Substitutions in a minibinder against the Doc toxin

The target is the death on curing protein (Doc toxin) from Cyclobacteriaceae.

Target sequence: MEVRFSEWAKICLKEIYDHYSEEASPEKATEIVNKIIDRAETLDNYPDRGRVEDDLISLGKGHRYLQEYHYKIIYKVDSEIVIVTDIFSNYQKPTKKPKRNK

Starting minibinder: SPASIVLQSLRIMRTVRGGDPDFELQLAERGARNARRFLRAHPSPDAERILELFEEYIRLARAGDPEADRILEKAAREARRVLTPYA

Modelled complex:
Amino acid sequence: MEVRFSEWAKICLKEIYDHYSEEASPEKATEIVNKIIDRAETLDNYPDRGRVEDDLISLGKGHRYLQEYHYKIIYKVDSEIVIVTDIFSNYQKPTKKPKRNK
Amino acid sequence: SPASIVLQSLRIMRTVRGGDPDFELQLAERGARNARRFLRAHPSPDAERILELFEEYIRLARAGDPEADRILEKAAREARRVLTPYA
Repeated sequence: MEVRFSEWAKICLKEIYDHYSEEASPEKATEIVNKIIDRAETLDNYPDRGRVEDDLISLGKGHRYLQEYHYKIIYKVDSEIVIVTDIFSNYQKPTKKPKRNK
Repeated sequence: SPASIVLQSLRIMRTVRGGDPDFELQLAERGARNARRFLRAHPSPDAERILELFEEYIRLARAGDPEADRILEKAAREARRVLTPYA
């Protein structure tokens, strides 16, 4: 099963990369972002392994999440494709993100 | 290792492809700079060859040259060969 990142999820990866490049080093940023990608890519064989994302139940699209470091990786399964729709920090204030996870 | 750095950069580049093209090139440039620093500390002909291909990709990509993706694939192939489990 293919794993894809939405346009919004790609922006999230860039923001995470920029954050760690500034606060630590480009080497650390690369490590963090690759760990997030590796975690998401395990969904190719195990698309149901994530927990249901309660904040997105109203969308009715079956959103689930995986955790890597302090990040939630939000995804849905659409036919034969896993789509990562959002990535955000658990340390930030929890907010509803329905528009970004369509 | 320089080969590892190049492959780590390539994975992110491939994942974000189609989004911000400036970010993809930025990842390559930072990866190349980091790999060059490691190579200076620990010279290796294999690492030099891989990094030369990666740096050539960067030049071609900046120029919009259609050969850029072919050179990137060659760099990736050489980096994978160097990272065999039994070096």

All structures and outcomes here are computed predictions, and none has been tested by experiment.

Problem 1. Where does the binder variant R11Q stand relative to the starting design?

Solution. It is predicted to fall far behind, so the start remains the working design. R11, in helix 1, forms a salt bridge with target D38, and the variant cannot be placed reliably on the target. Glutamine lacks the positive charge, on which this particular design may depend.

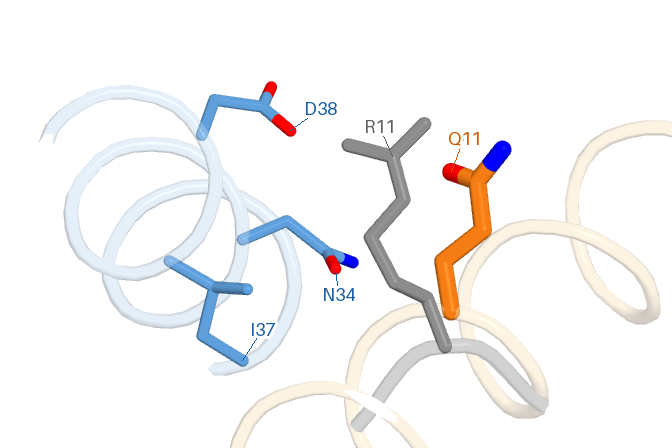
R11Q overlaid on the earlier pose, with the old side chain gray, the new one orange, and target N34, I37 and D38 blue. The close-ups each come from a single predicted structure, whose polar contacts are dashed; some don't hold up in repeat predictions, and the text doesn't count them.

Problem 2. How would V16Q with L27W change engagement with the target?

Solution. Modelled engagement weakens greatly. Binder V16 rests against target L13, and binder L27 against target Y17, whereas the variant has no dependable placement. Added polarity or added bulk could spoil these hydrophobic contacts.

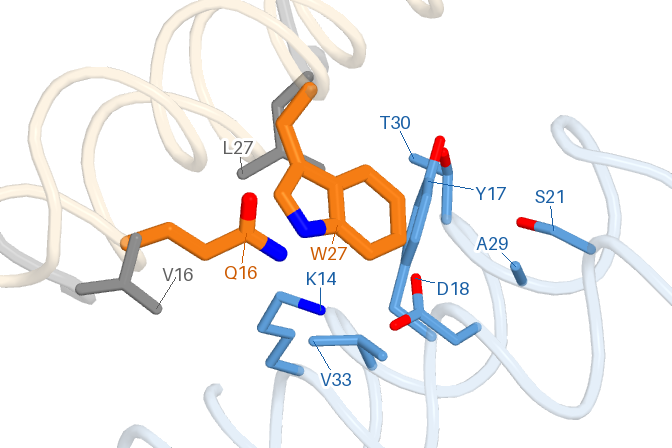
V16Q and L27W overlaid on the earlier pose, near target K14, Y17 and V33.

Problem 3. How does R17P compare with the working design?

Solution. It probably underperforms by a wide margin. Binder R17, in a loop, makes a backbone hydrogen bond to target K10. Proline restricts the backbone and may distort this loop, though no trustworthy complex emerges to show it.

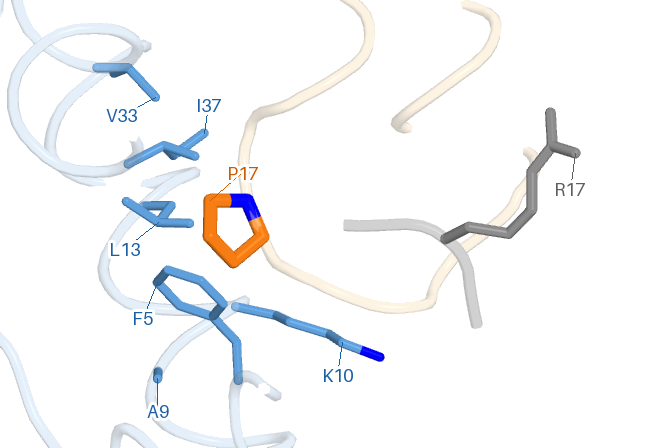
R17P overlaid on the earlier pose, near target F5, K10 and L13.

Problem 4. Where does R11W stand in binding the target?

Solution. It is predicted to lie far behind, with no settled binding position. Tryptophan is bulky and neutral, and cannot reproduce the salt bridge to target D38.

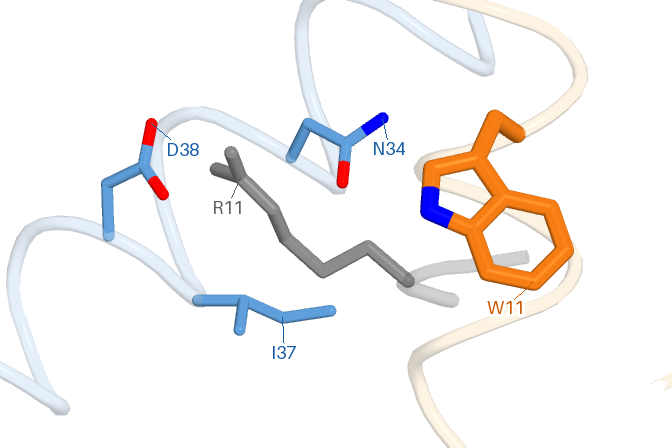
R11W overlaid on the earlier pose, near target N34, I37 and D38.

Problem 5. How would T15W with R17W change engagement?

Solution. Predicted engagement drops sharply. Binder T15 fits against target F5 and I37, and binder R17 has its backbone bond to target K10. The new contacts are uncertain, but either large ring might crowd this end of helix 1.

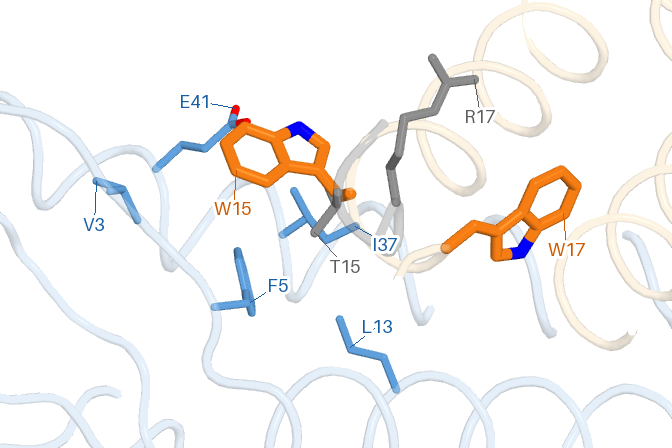
T15W and R17W with target F5, L13 and I37.

Problem 6. How does R11I with R17M compare with the working design?

Solution. It probably does far worse, and its placement is unresolved. Isoleucine cannot pair with the charge of target D38. Methionine could in principle keep the backbone bond to target K10, but the two effects cannot be separated.

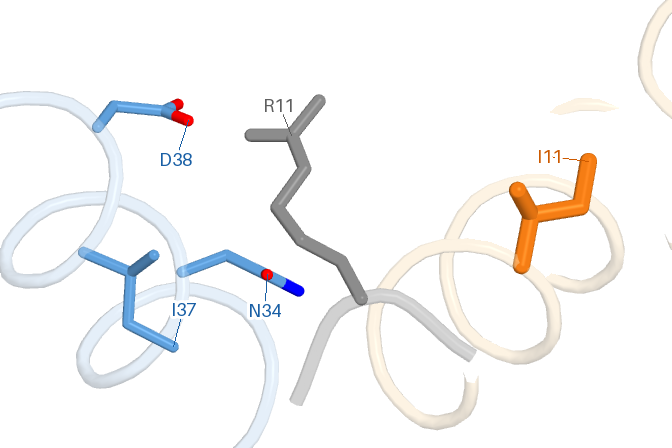
R11I overlaid on the earlier pose, near target N34, I37 and D38.

Problem 7. Where does F23E stand relative to the working design?

Solution. It is predicted to trail badly. Binder F23, in helix 2, lies against target K14 and Y17, and the variant finds no convincing fit. A ring likely suits the lysine's carbon chain and the tyrosine better than a carboxylate does.

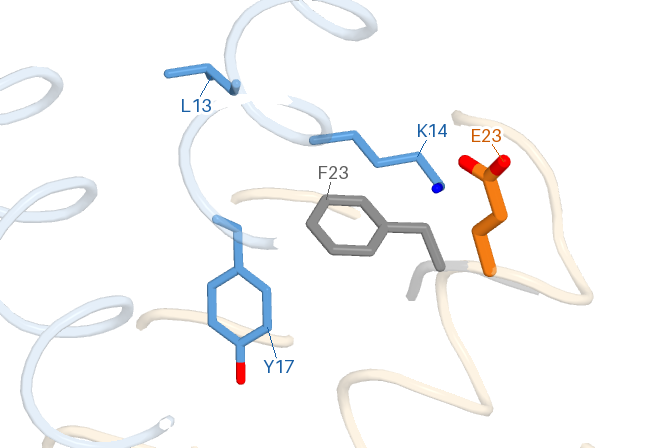
F23E overlaid on the earlier pose, near target L13, K14 and Y17.

Problem 8. How would I12V with N34Q change the binder's engagement?

Solution. Computed engagement is much weaker. Binder I12 nestles among target T30, V33, N34 and I37, while binder N34 meets target E27. Valine may underfill the first site, or glutamine overshoot the second, but the variant's geometry is too uncertain to tell.

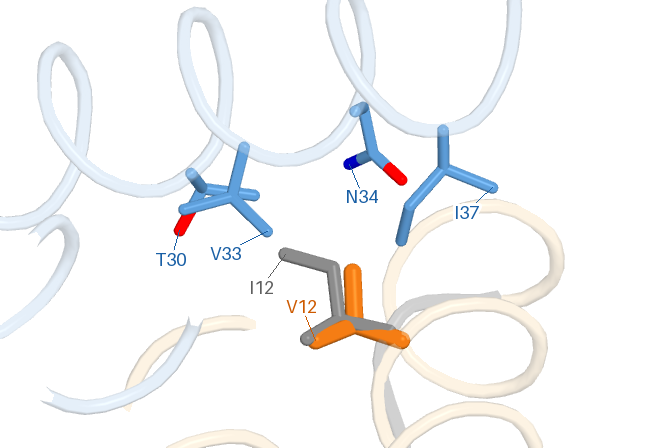
I12V with target T30, V33, N34 and I37.

Problem 9. How does G19E compare with the working design?

Solution. It probably underperforms. Binder G19, in the loop, only grazes target E7 and K10. Glutamate brings a negative charge close to that of E7, which suggests repulsion.

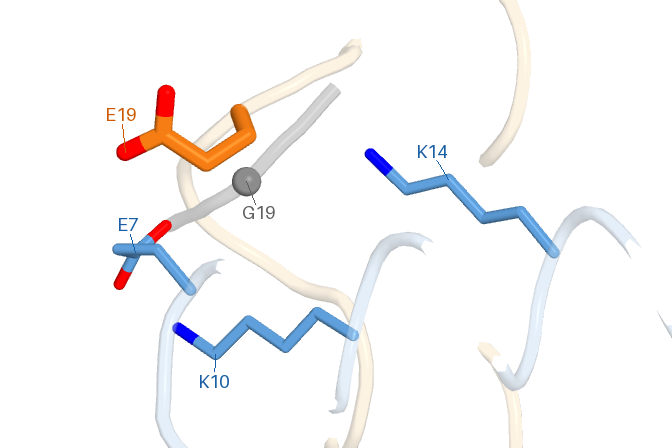
G19E with target E7, K10 and K14.

Problem 10. Where does the binder stand with V16W and N34R?

Solution. It is predicted to fall far behind. The original side chains touch target L13 and E27 respectively, and their larger replacements yield no reliable complex. Arginine might attract E27, but any such benefit fails to rescue the pair.

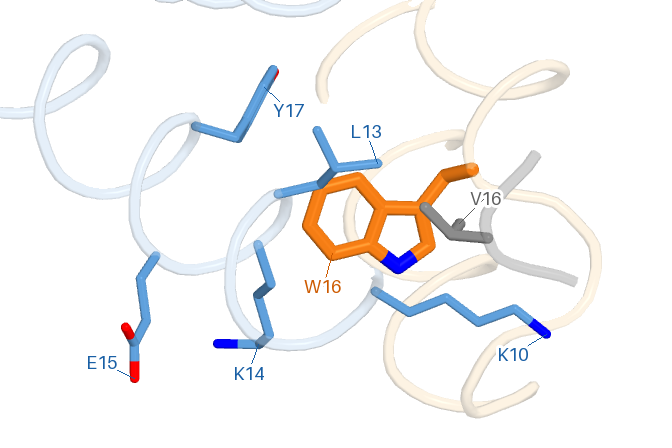
V16W overlaid on the earlier pose, near target K10, L13 and K14.

Problem 11. How would R11H with T15F change engagement?

Solution. Modelled engagement weakens severely, leaving the new contacts unknown. Histidine, mostly neutral, likely forfeits the salt bridge to target D38, and phenylalanine may be too large beside target F5 and I37. Either could be responsible.

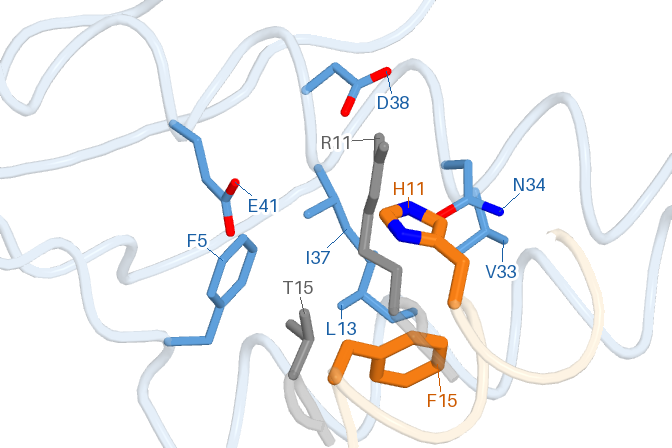
R11H and T15F overlaid on the earlier pose, near target F5, I37 and D38.

Problem 12. How does R30V compare with the working design?

Solution. It probably outperforms it, and R30V is carried forward. Binder R30, in helix 2, lies against target Y17 and hydrogen-bonds to target S21, whereas valine meets target P26. Binder Q26 now reaches target Y17, and binder N34 gains a hydrogen bond to target E27. A compact hydrophobic side chain seems to suit the proline ring and may let its neighbours settle.

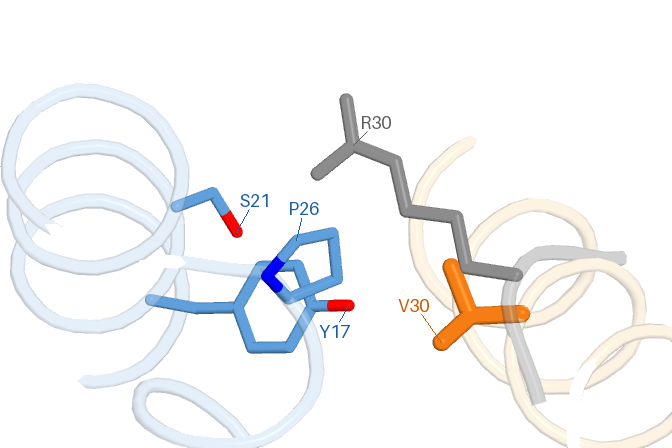
R30V with target Y17, S21 and P26.

Problem 13. Where does R11Q with V82A stand relative to the new working design?

Solution. It is predicted to come out ahead, and both substitutions are kept. Binder R11 by now forms salt bridges with target D38 and E41. Glutamine instead hydrogen-bonds to target N34 and D38 and leans on I37, while binder F23 loses contact with target L13. Binder position 82, in helix 4, has no lasting target contact before or after.

The contrast with step 1 suggests that the effect of R11Q depends on the rest of the binder. R30V may make the charge dispensable, or V82A may contribute indirectly, and this step isolates neither substitution.

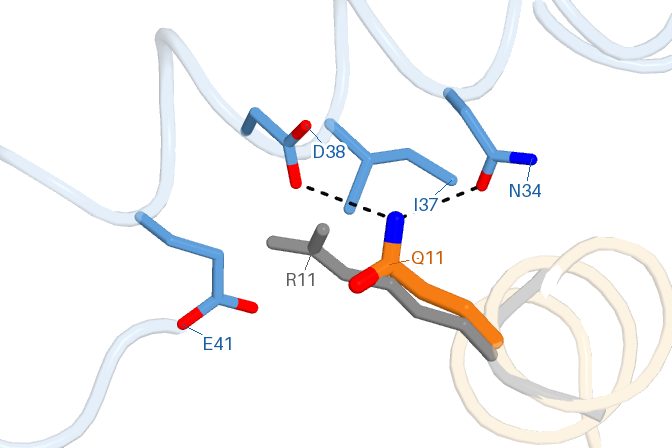
R11Q with target N34, I37, D38 and E41.

Problem 14. How would E48R change engagement?

Solution. Predicted engagement strengthens, and E48R joins the working design. Neither side chain at this helix 3 position holds a contact with the target. Elsewhere, binder I5 gains contact with target E27, binder V16 shifts from target L13 to K10, and binder Q8 trades its backbone hydrogen bond to target N34 for packing. Binder N34 loses its packing against target E27 but keeps the hydrogen bond. These shifts do not clearly explain the gain.

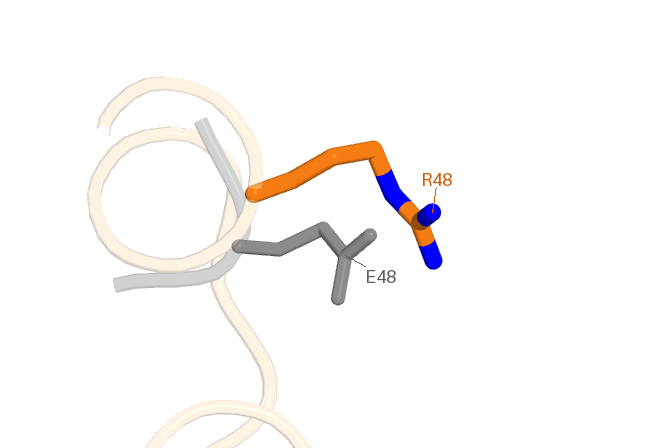
E48R, with no target residue near enough to draw.

Problem 15. How does Q8K compare with the working design?

Solution. It probably matches it, and is not kept. Binder Q8 touches target E31 and N34, while lysine touches only N34. The added charge finds no salt bridge, and the E31 contact appears dispensable.

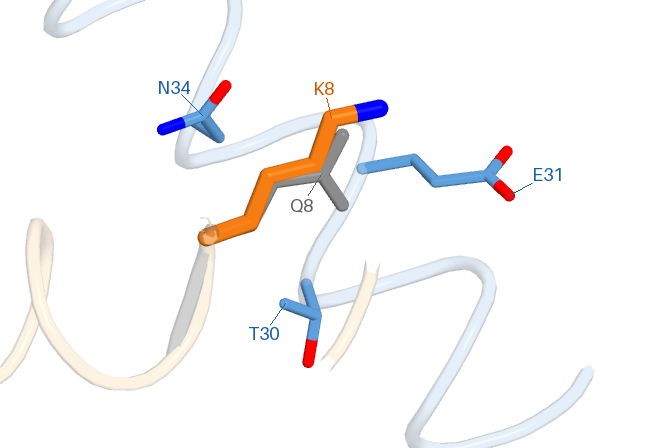
Q8K with target T30, E31 and N34.

Problem 16. Where does the binder stand with I12V and N34K?

Solution. It is predicted to land far behind the working design. Valine keeps target I37 but loses T30, V33 and N34. Lysine gives up the hydrogen bond to target E27 and finds no stable partner, despite its opposite charge.

Binder I5, Q8 and Q11 also lose contacts, while binder Q26 and V30 gain some, suggesting a shift away from helix 1. Both variants containing I12V fare badly, but both also change binder N34, so the cause remains open.

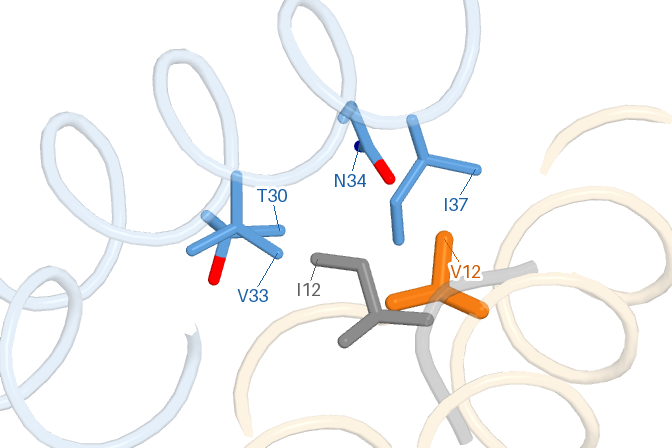
I12V with target T30, V33, N34 and I37.

Problem 17. How would F23W change engagement?

Solution. Modelled engagement is about unchanged, and F23 stays. Either ring lies against target L13, K14 and Y17, so this surface appears to accept both aromatics. Binder V30 gains contact with target E27, while binder Q26 loses target Y17 and D18.

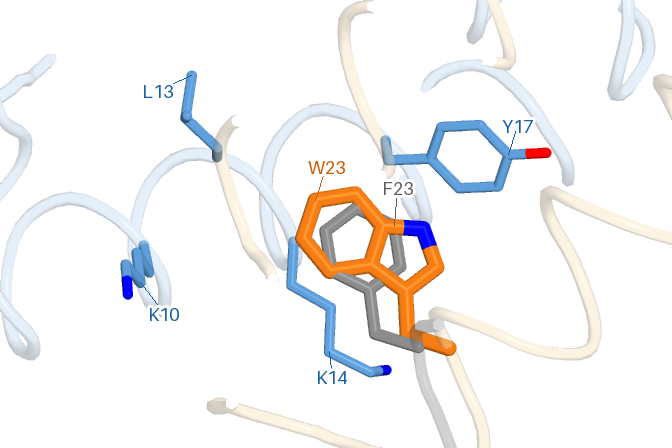
F23W with target K10, L13, K14 and Y17.

Problem 18. How does Q11H compare with the working design?

Solution. It probably performs about equally, and is not adopted. Histidine keeps the hydrogen bond to target N34, exchanges target D38 for E41, and loses the contact with target I37. One set of polar contacts seems able to replace another.

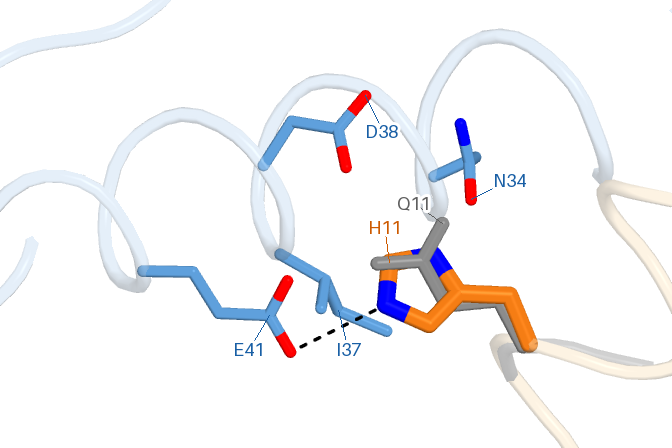
Q11H with target N34, I37, D38 and E41.

Problem 19. Where does Q11T stand relative to the working design?

Solution. It is predicted to be roughly level, and Q11 stays. The shorter threonine merely brushes target N34 and I37, without glutamine's hydrogen bonds. The design now appears to rely little on this position.

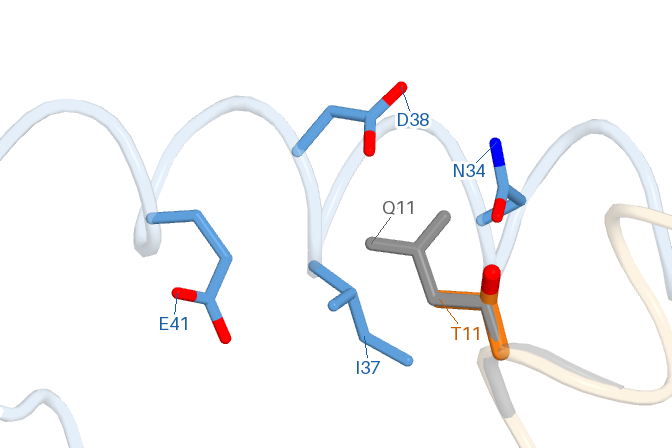
Q11T with target N34, I37, D38 and E41.

The best design overall comes from step 14 and carries R11Q, R30V, E48R and V82A. It is predicted to bind far better than the start, with a confidently modelled interface.

Final sequence: SPASIVLQSLQIMRTVRGGDPDFELQLAEVGARNARRFLRAHPSPDARRILELFEEYIRLARAGDPEADRILEKAAREARRALTPYA

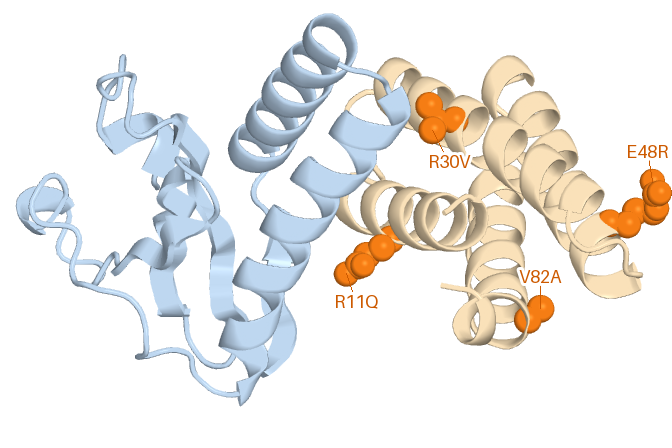
The final complex, with the target pale blue, the binder pale orange, and side chains that differ from the start as orange spheres.

The predictions favor a binder that covers the target's helices with closely fitted, largely hydrophobic side chains. On binder helix 1, these are I12 against target T30, V33, N34 and I37, the small T15 against target F5 and I37, and V16 beside target K10, although these positions are varied only in paired substitutions. On helix 2, they favor an aromatic at position 23 against target L13, K14 and Y17, and a compact valine at 30 beside target P26, with binder L27 also covering target Y17.

Polar contacts surround this core: binder R17 bonds through the backbone to target K10, binder Q26 to target D18, and binder R33 and N34 to target E27. Binder position 11 prefers arginine in the starting design but accepts glutamine, histidine or threonine in the final one, and position 8 accepts glutamine or lysine. Arginine is favored over glutamate at binder position 48, without a direct contact.

The predictions disfavor proline at binder position 17 and glutamate at 19 or 23. They also argue, less specifically, against bulky aromatics at 15 or 16, and against shortening I12 while replacing binder N34.